# A minibinder for a phage gp6-like head-tail connector protein

The target was a phage gp6-like head-tail connector protein from Burkholderiaceae.

Target sequence: MAIKQLVSFNRALSHLRVEAGEDDDAIKDLIDAASDIVVDYLKLKEIPDTWALEEGDTASTVPGPVRSAVLLVLGALYADREGTTAPLTPAVESLLIRLRDPAMA

Starting binder sequence: SNYDPANYFVAELLLEKTGRRITVYVSKRELKKAKSRLEVARLAILALFEAAERNGIEPGEEISPEDLRRIIKAVEAYAAYLAAQ

A model of the two together, with the target as the first chain:
Amino acid sequence: MAIKQLVSFNRALSHLRVEAGEDDDAIKDLIDAASDIVVDYLKLKEIPDTWALEEGDTASTVPGPVRSAVLLVLGALYADREGTTAPLTPAVESLLIRLRDPAMA
Amino acid sequence: SNYDPANYFVAELLLEKTGRRITVYVSKRELKKAKSRLEVARLAILALFEAAERNGIEPGEEISPEDLRRIIKAVEAYAAYLAAQ
């Protein structure tokens, strides 16, 4: 299935709190990836033709929960893209271990 | 395919918003095939969403950005361990 963006570029920039600029192509790639992940999760055979992005004064017809999921995933991918090759610190590793331990609350 | 523990990375996550404990399963085979950081992140995100569904959780309702960051980092660390073997 060809990837179809489920949120507009401008909506994505607003969500990420980033201005258009040097990273535009990378962000568009991440929108594609986030959209594809949500489509895969929903197990859609095809994206409905009635799903259209906002254009001018016309609002998006992609269902709100779908758009919210894409934006959530986009934010995580964007943070991970800027996330580092820096090794995990002992404090970060200890937190991850505690989150896996049933005794943590 | 099945959830044979020998074939899956298994992580428990306490969801930030509610404190609910969910178990996330990520295929070791798929992790070994991943060719990029984005592919690893994709596997982690899908696994978290599927774990949420198994627990009756709508991802948009209880899954926070922090939950996603935590699972992505855990799976990336495990993928690095696999690559070093």
């Amino acid at each position: 299935m060809a990837i179809k963006q489920l949120v507009s570029f401008n909506r994505a920039l607003s969500h990420l709190r980033v201005e258009a600029g040097e990273d535009d192509d990378a962000i568009k790639d991440l929108i594609d990836a986030a959209s594809d992940i949500v489509v895969d999760y929903l197990k859609l055979k095809e994206i409905p033709d009635t799903w259209a992005l906002e254009e001018g004064d016309t609002a998006s017809t992609v269902p709100g929960p779908v758009r919210s999921a894409v934006l959530l995933v986009l934010g995580a991918l964007y943070a991970d893209r800027e996330g580092t090759t820096a090794p995990l610190t002992p404090a970060v590793e200890s937190l991850l271990i505690r989150l896996r331990d049933p005794a943590m609350a | 395919s099945n959830y044979d523990p020998a074939n899956y990375f298994v992580a428990e996550l306490l969801l930030e918003k509610t404190g609910r404990r969910i178990t996330v399963y990520v295929s070791k085979r798929e992790l070994k095939k991943a060719k990029s950081r984005l592919e690893v992140a994709r596997l982690a995100i899908l696994a978290l969403f599927e774990a949420a569904e198994r627990n009756g959780i709508e991802p948009g309702e209880e899954i926070s950005p922090e939950d996603l960051r935590r699972i992505i980092k855990a799976v990336e660390a495990y993928a690095a361990y696999l690559a070093a073997q």

All structures and effects on binding described here were computed, and however reasonable they seem, none was measured.

## 1. I63Y

Binder residue I63, in a loop, only grazed target L72 before it was replaced by tyrosine. The design scored below the parent sequence, which was kept. Y63 made no more than the same marginal contact, and the binder shifted on the target. The larger, more polar side chain apparently added no useful packing.

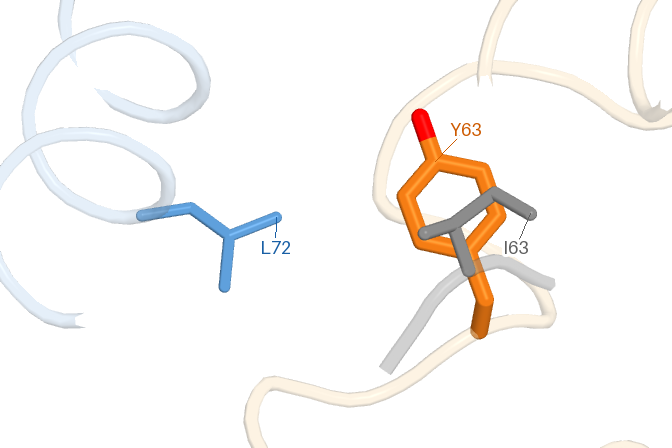
I63Y beside target L72, with the old side chain in gray, the new one in orange and the target residue in blue. Each close-up shows one of several predicted models, with close polar atoms joined by dashes; a bond that most other predictions lack is treated as absent in the text.

## 2. V10Q/R42T/R70Y

In the binder's first strand, V10 made a backbone hydrogen bond to target R100. R42, in helix 2, formed salt bridges with target D36 and D40 and lay against I37 and D40, while R70, in helix 3, had no steady partner.

Together the substitutions scored below the parent sequence and were dropped. Neither Q10 nor Y70 held a contact, T42 kept only target I37, and in the shifted complex binder L46 lost target Y41. The missing salt bridges were a plausible cause, although the three effects could not be separated.

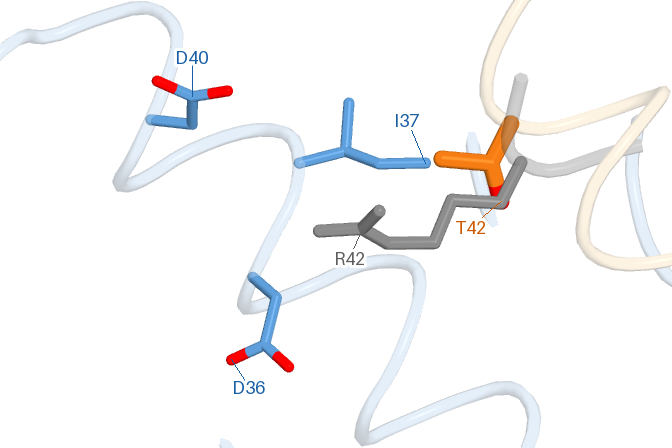
R42T with target D36, I37 and D40.

## 3. L38F

Phenylalanine replaced L38, a helix 2 residue that rested on target A33 and L77. The result scored below the parent sequence, so leucine stayed. F38 touched L77 but no longer A33, and the binder moved. A rigid aromatic ring probably fitted this hydrophobic patch less closely than the branched leucine had.

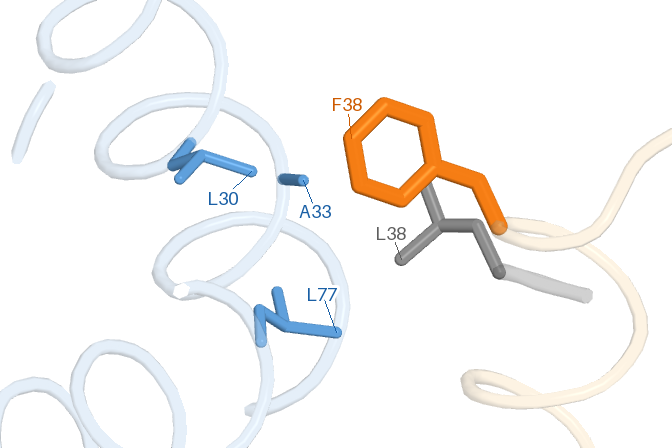
L38F with target L30, A33 and L77.

## 4. L68I

L68, in binder helix 3, packed against target L72 and A76 and was exchanged for its isomer. This design scored below the parent sequence and was set aside.

I68 kept both partners, but the binder repositioned: its F9 met target L99 and its E12 paired with target R98, while its I72 left target D80. Moving the branch point nearer the backbone may have altered how the helix sat, though the contacts alone did not explain the decline.

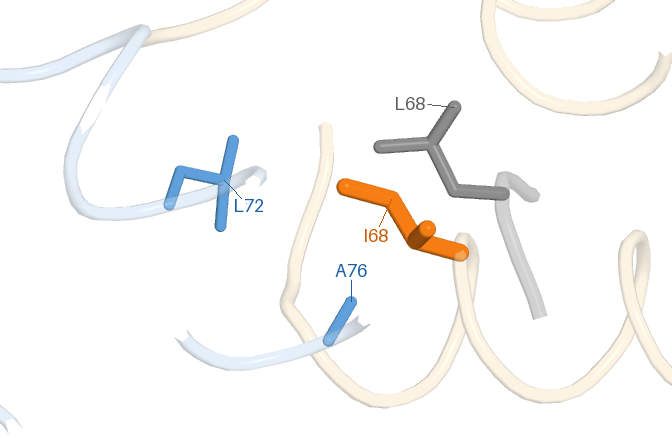
L68I with target L72 and A76.

## 5. E12Q

The substitution removed the charge from E12, a first-strand residue lying against target R100. It scored about level with the parent sequence, which remained in place. Q12 only brushed target R98, and in the adjusted complex binder E50 formed a salt bridge with target K43. The charge at position 12 seemed to matter little, unless the new pairing offset its loss.

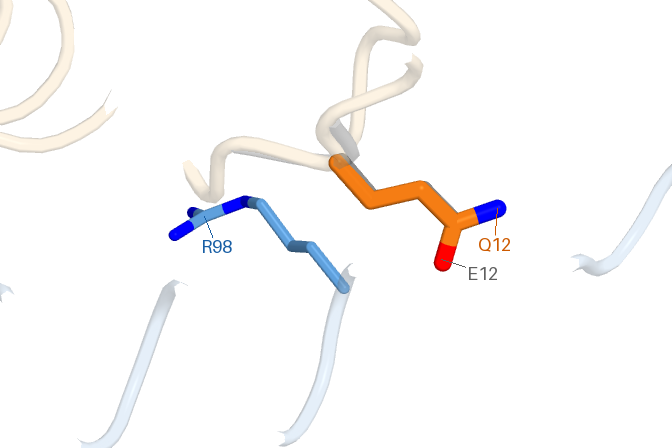
E12Q near target R98, with the old binder superimposed on the new pose.

## 6. L46K

L46, in helix 2, contacted target I37, D40 and Y41. With lysine in its place, the design scored far below the parent sequence and was discarded. No reliable bound arrangement was predicted, so new contacts could not be assigned. Although target D40 offered an opposite charge, the position probably needed a nonpolar group against I37 and Y41, where burying an ammonium group would be costly.

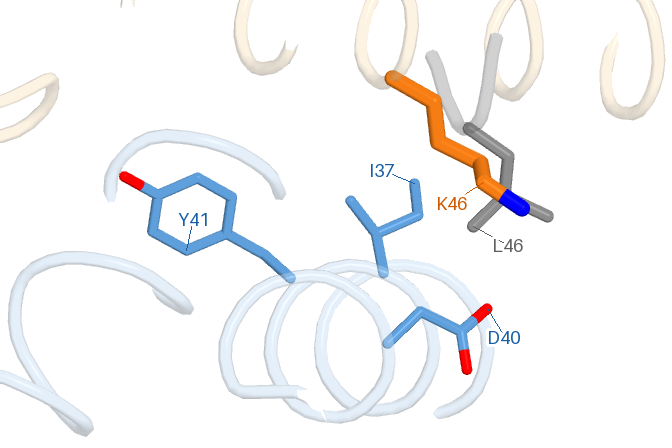
L46K with target I37, D40 and Y41.

## 7. G60A

A methyl group was added at G60, a binder loop residue with no persistent target contact. The design scored above the parent sequence and took its place.

A60 packed against target A69, and as the binder resettled, its E53 reached target Y41 and its I63 closed on target L72. The methyl group probably filled a small gap against the target helix, and alanine may also have made the loop less flexible.

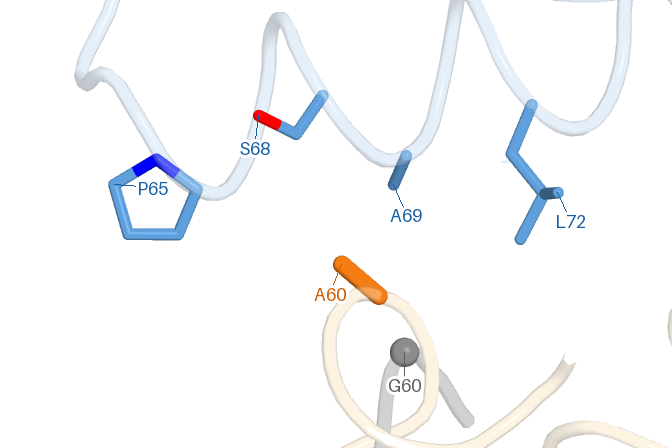
G60A with target P65, S68, A69 and L72.

## 8. A11R/L14I/I72A

In the first strand, A11 and L14 made glancing contact with target R98 and L96, respectively. In helix 3, I72 leaned on target D80. Changing all three gave a design that scored far below the parent sequence and was not retained.

The complex could not be modelled with confidence. An arginine near target R98 could have been repelled, and alanine at 72 could have removed support from helix 3, but no single substitution could be blamed.

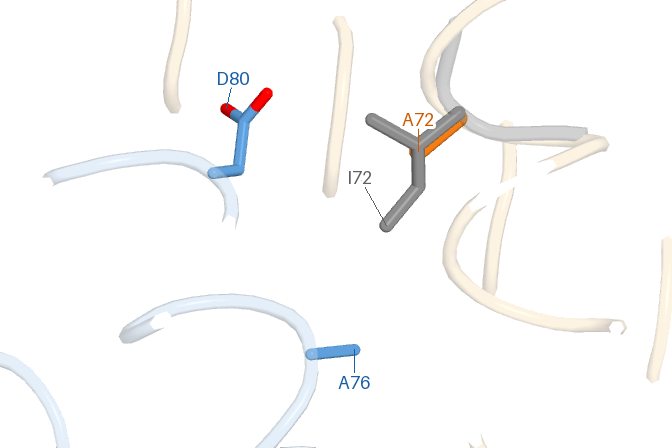
I72A with target A76 and D80, the variant superimposed on the parent's pose.

## 9. F49I

The ring of F49, in helix 2, lay against target Y41, L72 and V73. Its replacement by isoleucine scored far below the parent sequence, and phenylalanine was kept. The prediction gave no dependable placement for the binder. Hydrophobic character alone was evidently insufficient, perhaps because a smaller aliphatic side chain could not span the three target residues.

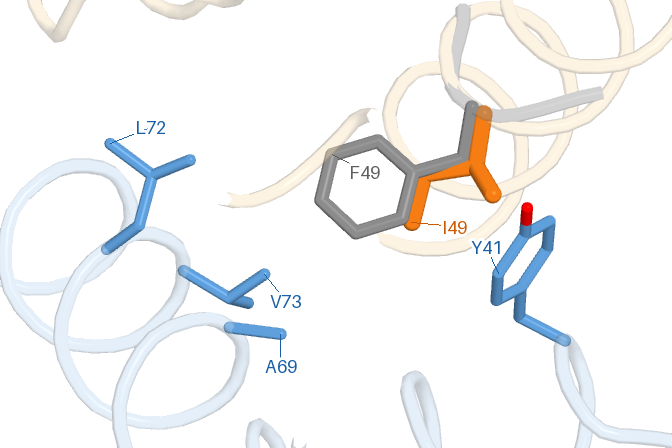
F49I with target Y41, A69, L72 and V73, the variant superimposed on the parent's pose.

## 10. E53D

E53, also in helix 2, rested on target Y41 and was shortened by one methylene group. Scoring above the parent sequence, this design became the new parent, with G60A and E53D.

D53 still packed against Y41 and now also hydrogen-bonded to it. Since the charge was unchanged, the gain probably came from geometry, with the shorter side chain holding its carboxylate at a better distance from the tyrosine hydroxyl.

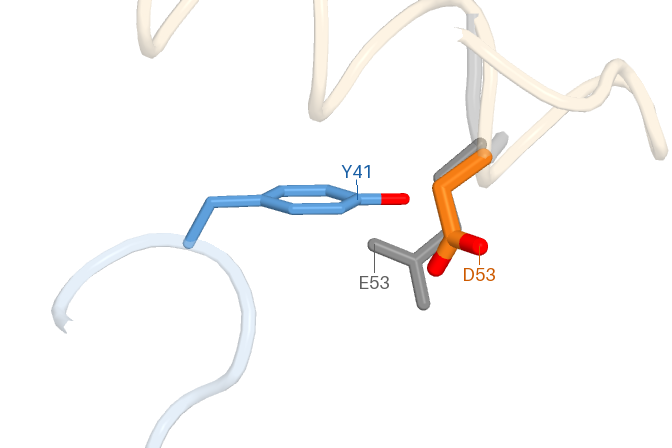
E53D with target Y41.

## 11. F49L

Binder F49, still touching target Y41, L72 and V73, was this time changed to leucine. The design scored far below the parent sequence and was rejected.

L49 reached only Y41. The binder shifted, its A60 losing target A69 while its I72 gained target A76. Taken with F49I, this suggested that the site required the reach and broad face of the aromatic ring, which neither aliphatic isomer supplied.

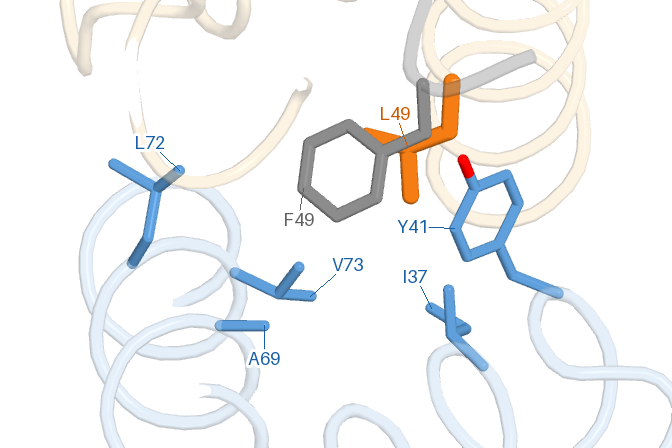
F49L with target I37, Y41, A69, L72 and V73.

## 12. L38A/A60D/I72M

Before substitution, binder L38 contacted target A33 and L77, A60 contacted target S68 and A69, and I72 contacted target D80. The combination scored far below the parent sequence, and none of it was carried forward.

A38 had no steady contact, and D60 lay against target P65 and S68, having left A69. M72 touched target A76 as well as D80, while binder R37 stopped packing against D80. Lost hydrophobic contact at 38 and a charge at the small site around 60 were both likely costs, but their shares were unknown.

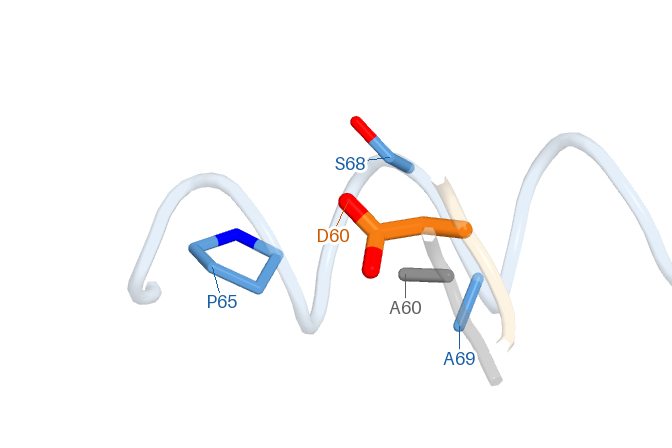
A60D with target P65, S68 and A69.

## 13. R42L

Leucine was placed at helix 2 position 42, where arginine had paired with target D36 and D40 and packed against I37. This design scored far below the parent sequence, so R42 was retained.

No trustworthy model of the complex emerged. Leucine could in principle have covered I37, but it offered nothing to the two carboxylates. The result agreed with the earlier design containing R42T and pointed to a need for positive charge here.

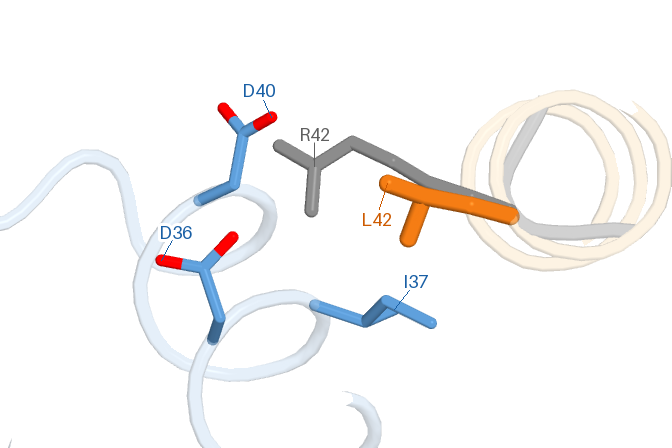
R42L with target D36, I37 and D40, the variant superimposed on the parent's pose.

## 14. F9L

F9, in the first strand, lay against target L99. The leucine variant scored above the parent sequence, and F9L joined the retained substitutions.

L9 packed against target L96 instead. Elsewhere, binder A77 met target L88, and binder R37 gained a hydrogen bond to the backbone of target G83 while ceasing to pack against D80. The smaller side chain may have let the strand settle more comfortably on this hydrophobic stretch of the target.

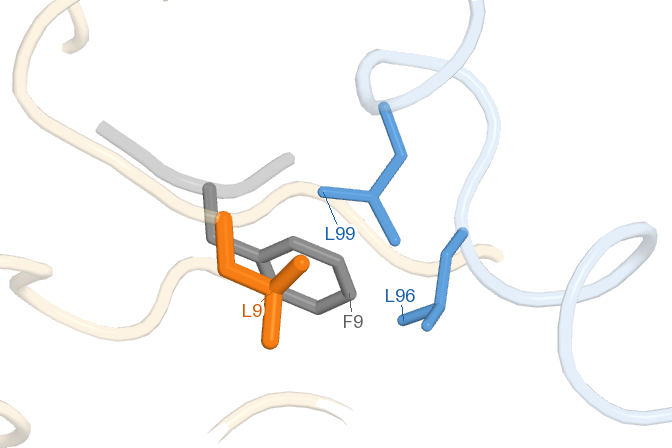
F9L with target L96 and L99.

## 15. V10I/E76Q/Y78E

Strand residue V10 packed against target I97 and shared a backbone hydrogen bond with it. In helix 3, E76 sat near the like charge of target D80, and Y78 touched target L99. The triple substitution scored above the parent sequence and was adopted whole.

I10 now lay against target L99, Q76 hydrogen-bonded to D80, and E78 formed a salt bridge with R98. As the binder shifted, its L9 moved from target L96 to R98, and its R37 lost target G83 and T84. Relief of the repulsion at D80 and the added ion pair were reasonable explanations, although no substitution was tested alone.

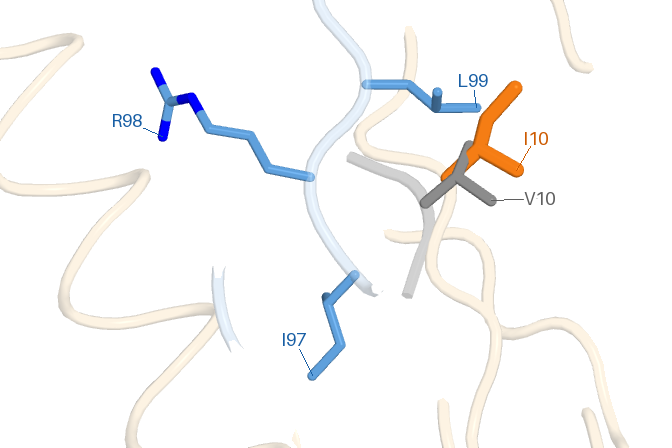
V10I with target I97, R98 and L99.

## 16. S64Q

Glutamine replaced S64, a binder loop residue in slight contact with target L72. The design scored below the parent sequence and was not kept. Q64 also only skimmed L72, while a shift separated binder L9 from target R98 and binder A60 from target S68. The longer side chain seemed to disturb the fit without adding a contact of its own.

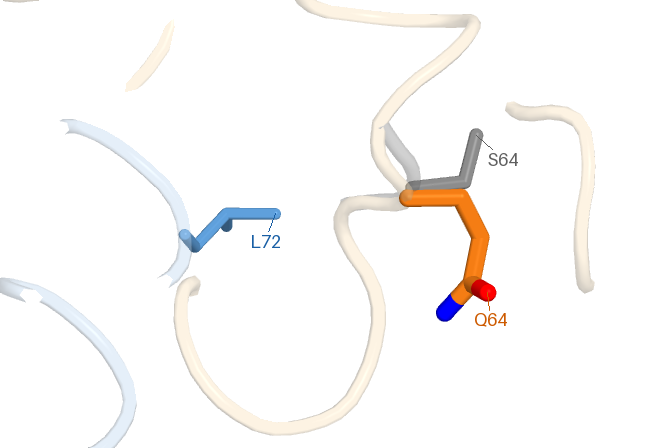
S64Q with target L72.

## The final design and what the target favored

The best design was the fifteenth, which carried F9L/V10I/E53D/G60A/E76Q/Y78E. It scored far above the starting sequence, and its interface was predicted with confidence.

Final binder sequence: SNYDPANYLIAELLLEKTGRRITVYVSKRELKKAKSRLEVARLAILALFEAADRNGIEPAEEISPEDLRRIIKAVQAEAAYLAAQ

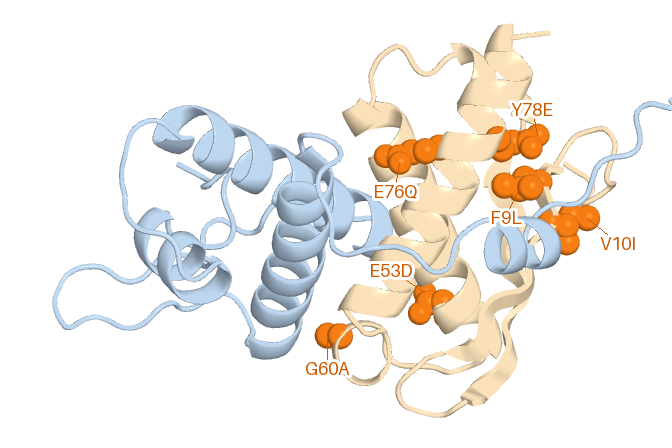
The final complex, with the target in pale blue, the binder in pale orange and the side chains that differ from the start as orange spheres.

The predictions favored a hydrophobic face on binder helix 2, where L38, I45, L46 and F49 covered target A33, I37, Y41, L72, V73 and L77. Position 49 called for an aromatic ring, and leucine was preferred to lysine at 46 and to phenylalanine at 38. Nearby, small nonpolar A60 suited target S68 and A69, and leucine did better than isoleucine at 68. In the strand, leucine was preferred to phenylalanine at 9, and residues 9 to 11 lay along target I97 to L99.

Around this core, the predictions favored complementary polar groups, most clearly a positive R42 facing target D40 and a short D53 hydrogen-bonded to target Y41. The final model also paired binder R37 and neutral Q76 with target D80, and binder E50, R70 and E78 with target K43, E93 and R98, respectively, though their individual value was not established. The changes to avoid were a smaller aliphatic residue at 49, a positive charge at 46 and loss of the arginine at 42, followed by larger side chains at loop positions 63 and 64, which gained no packing against the target.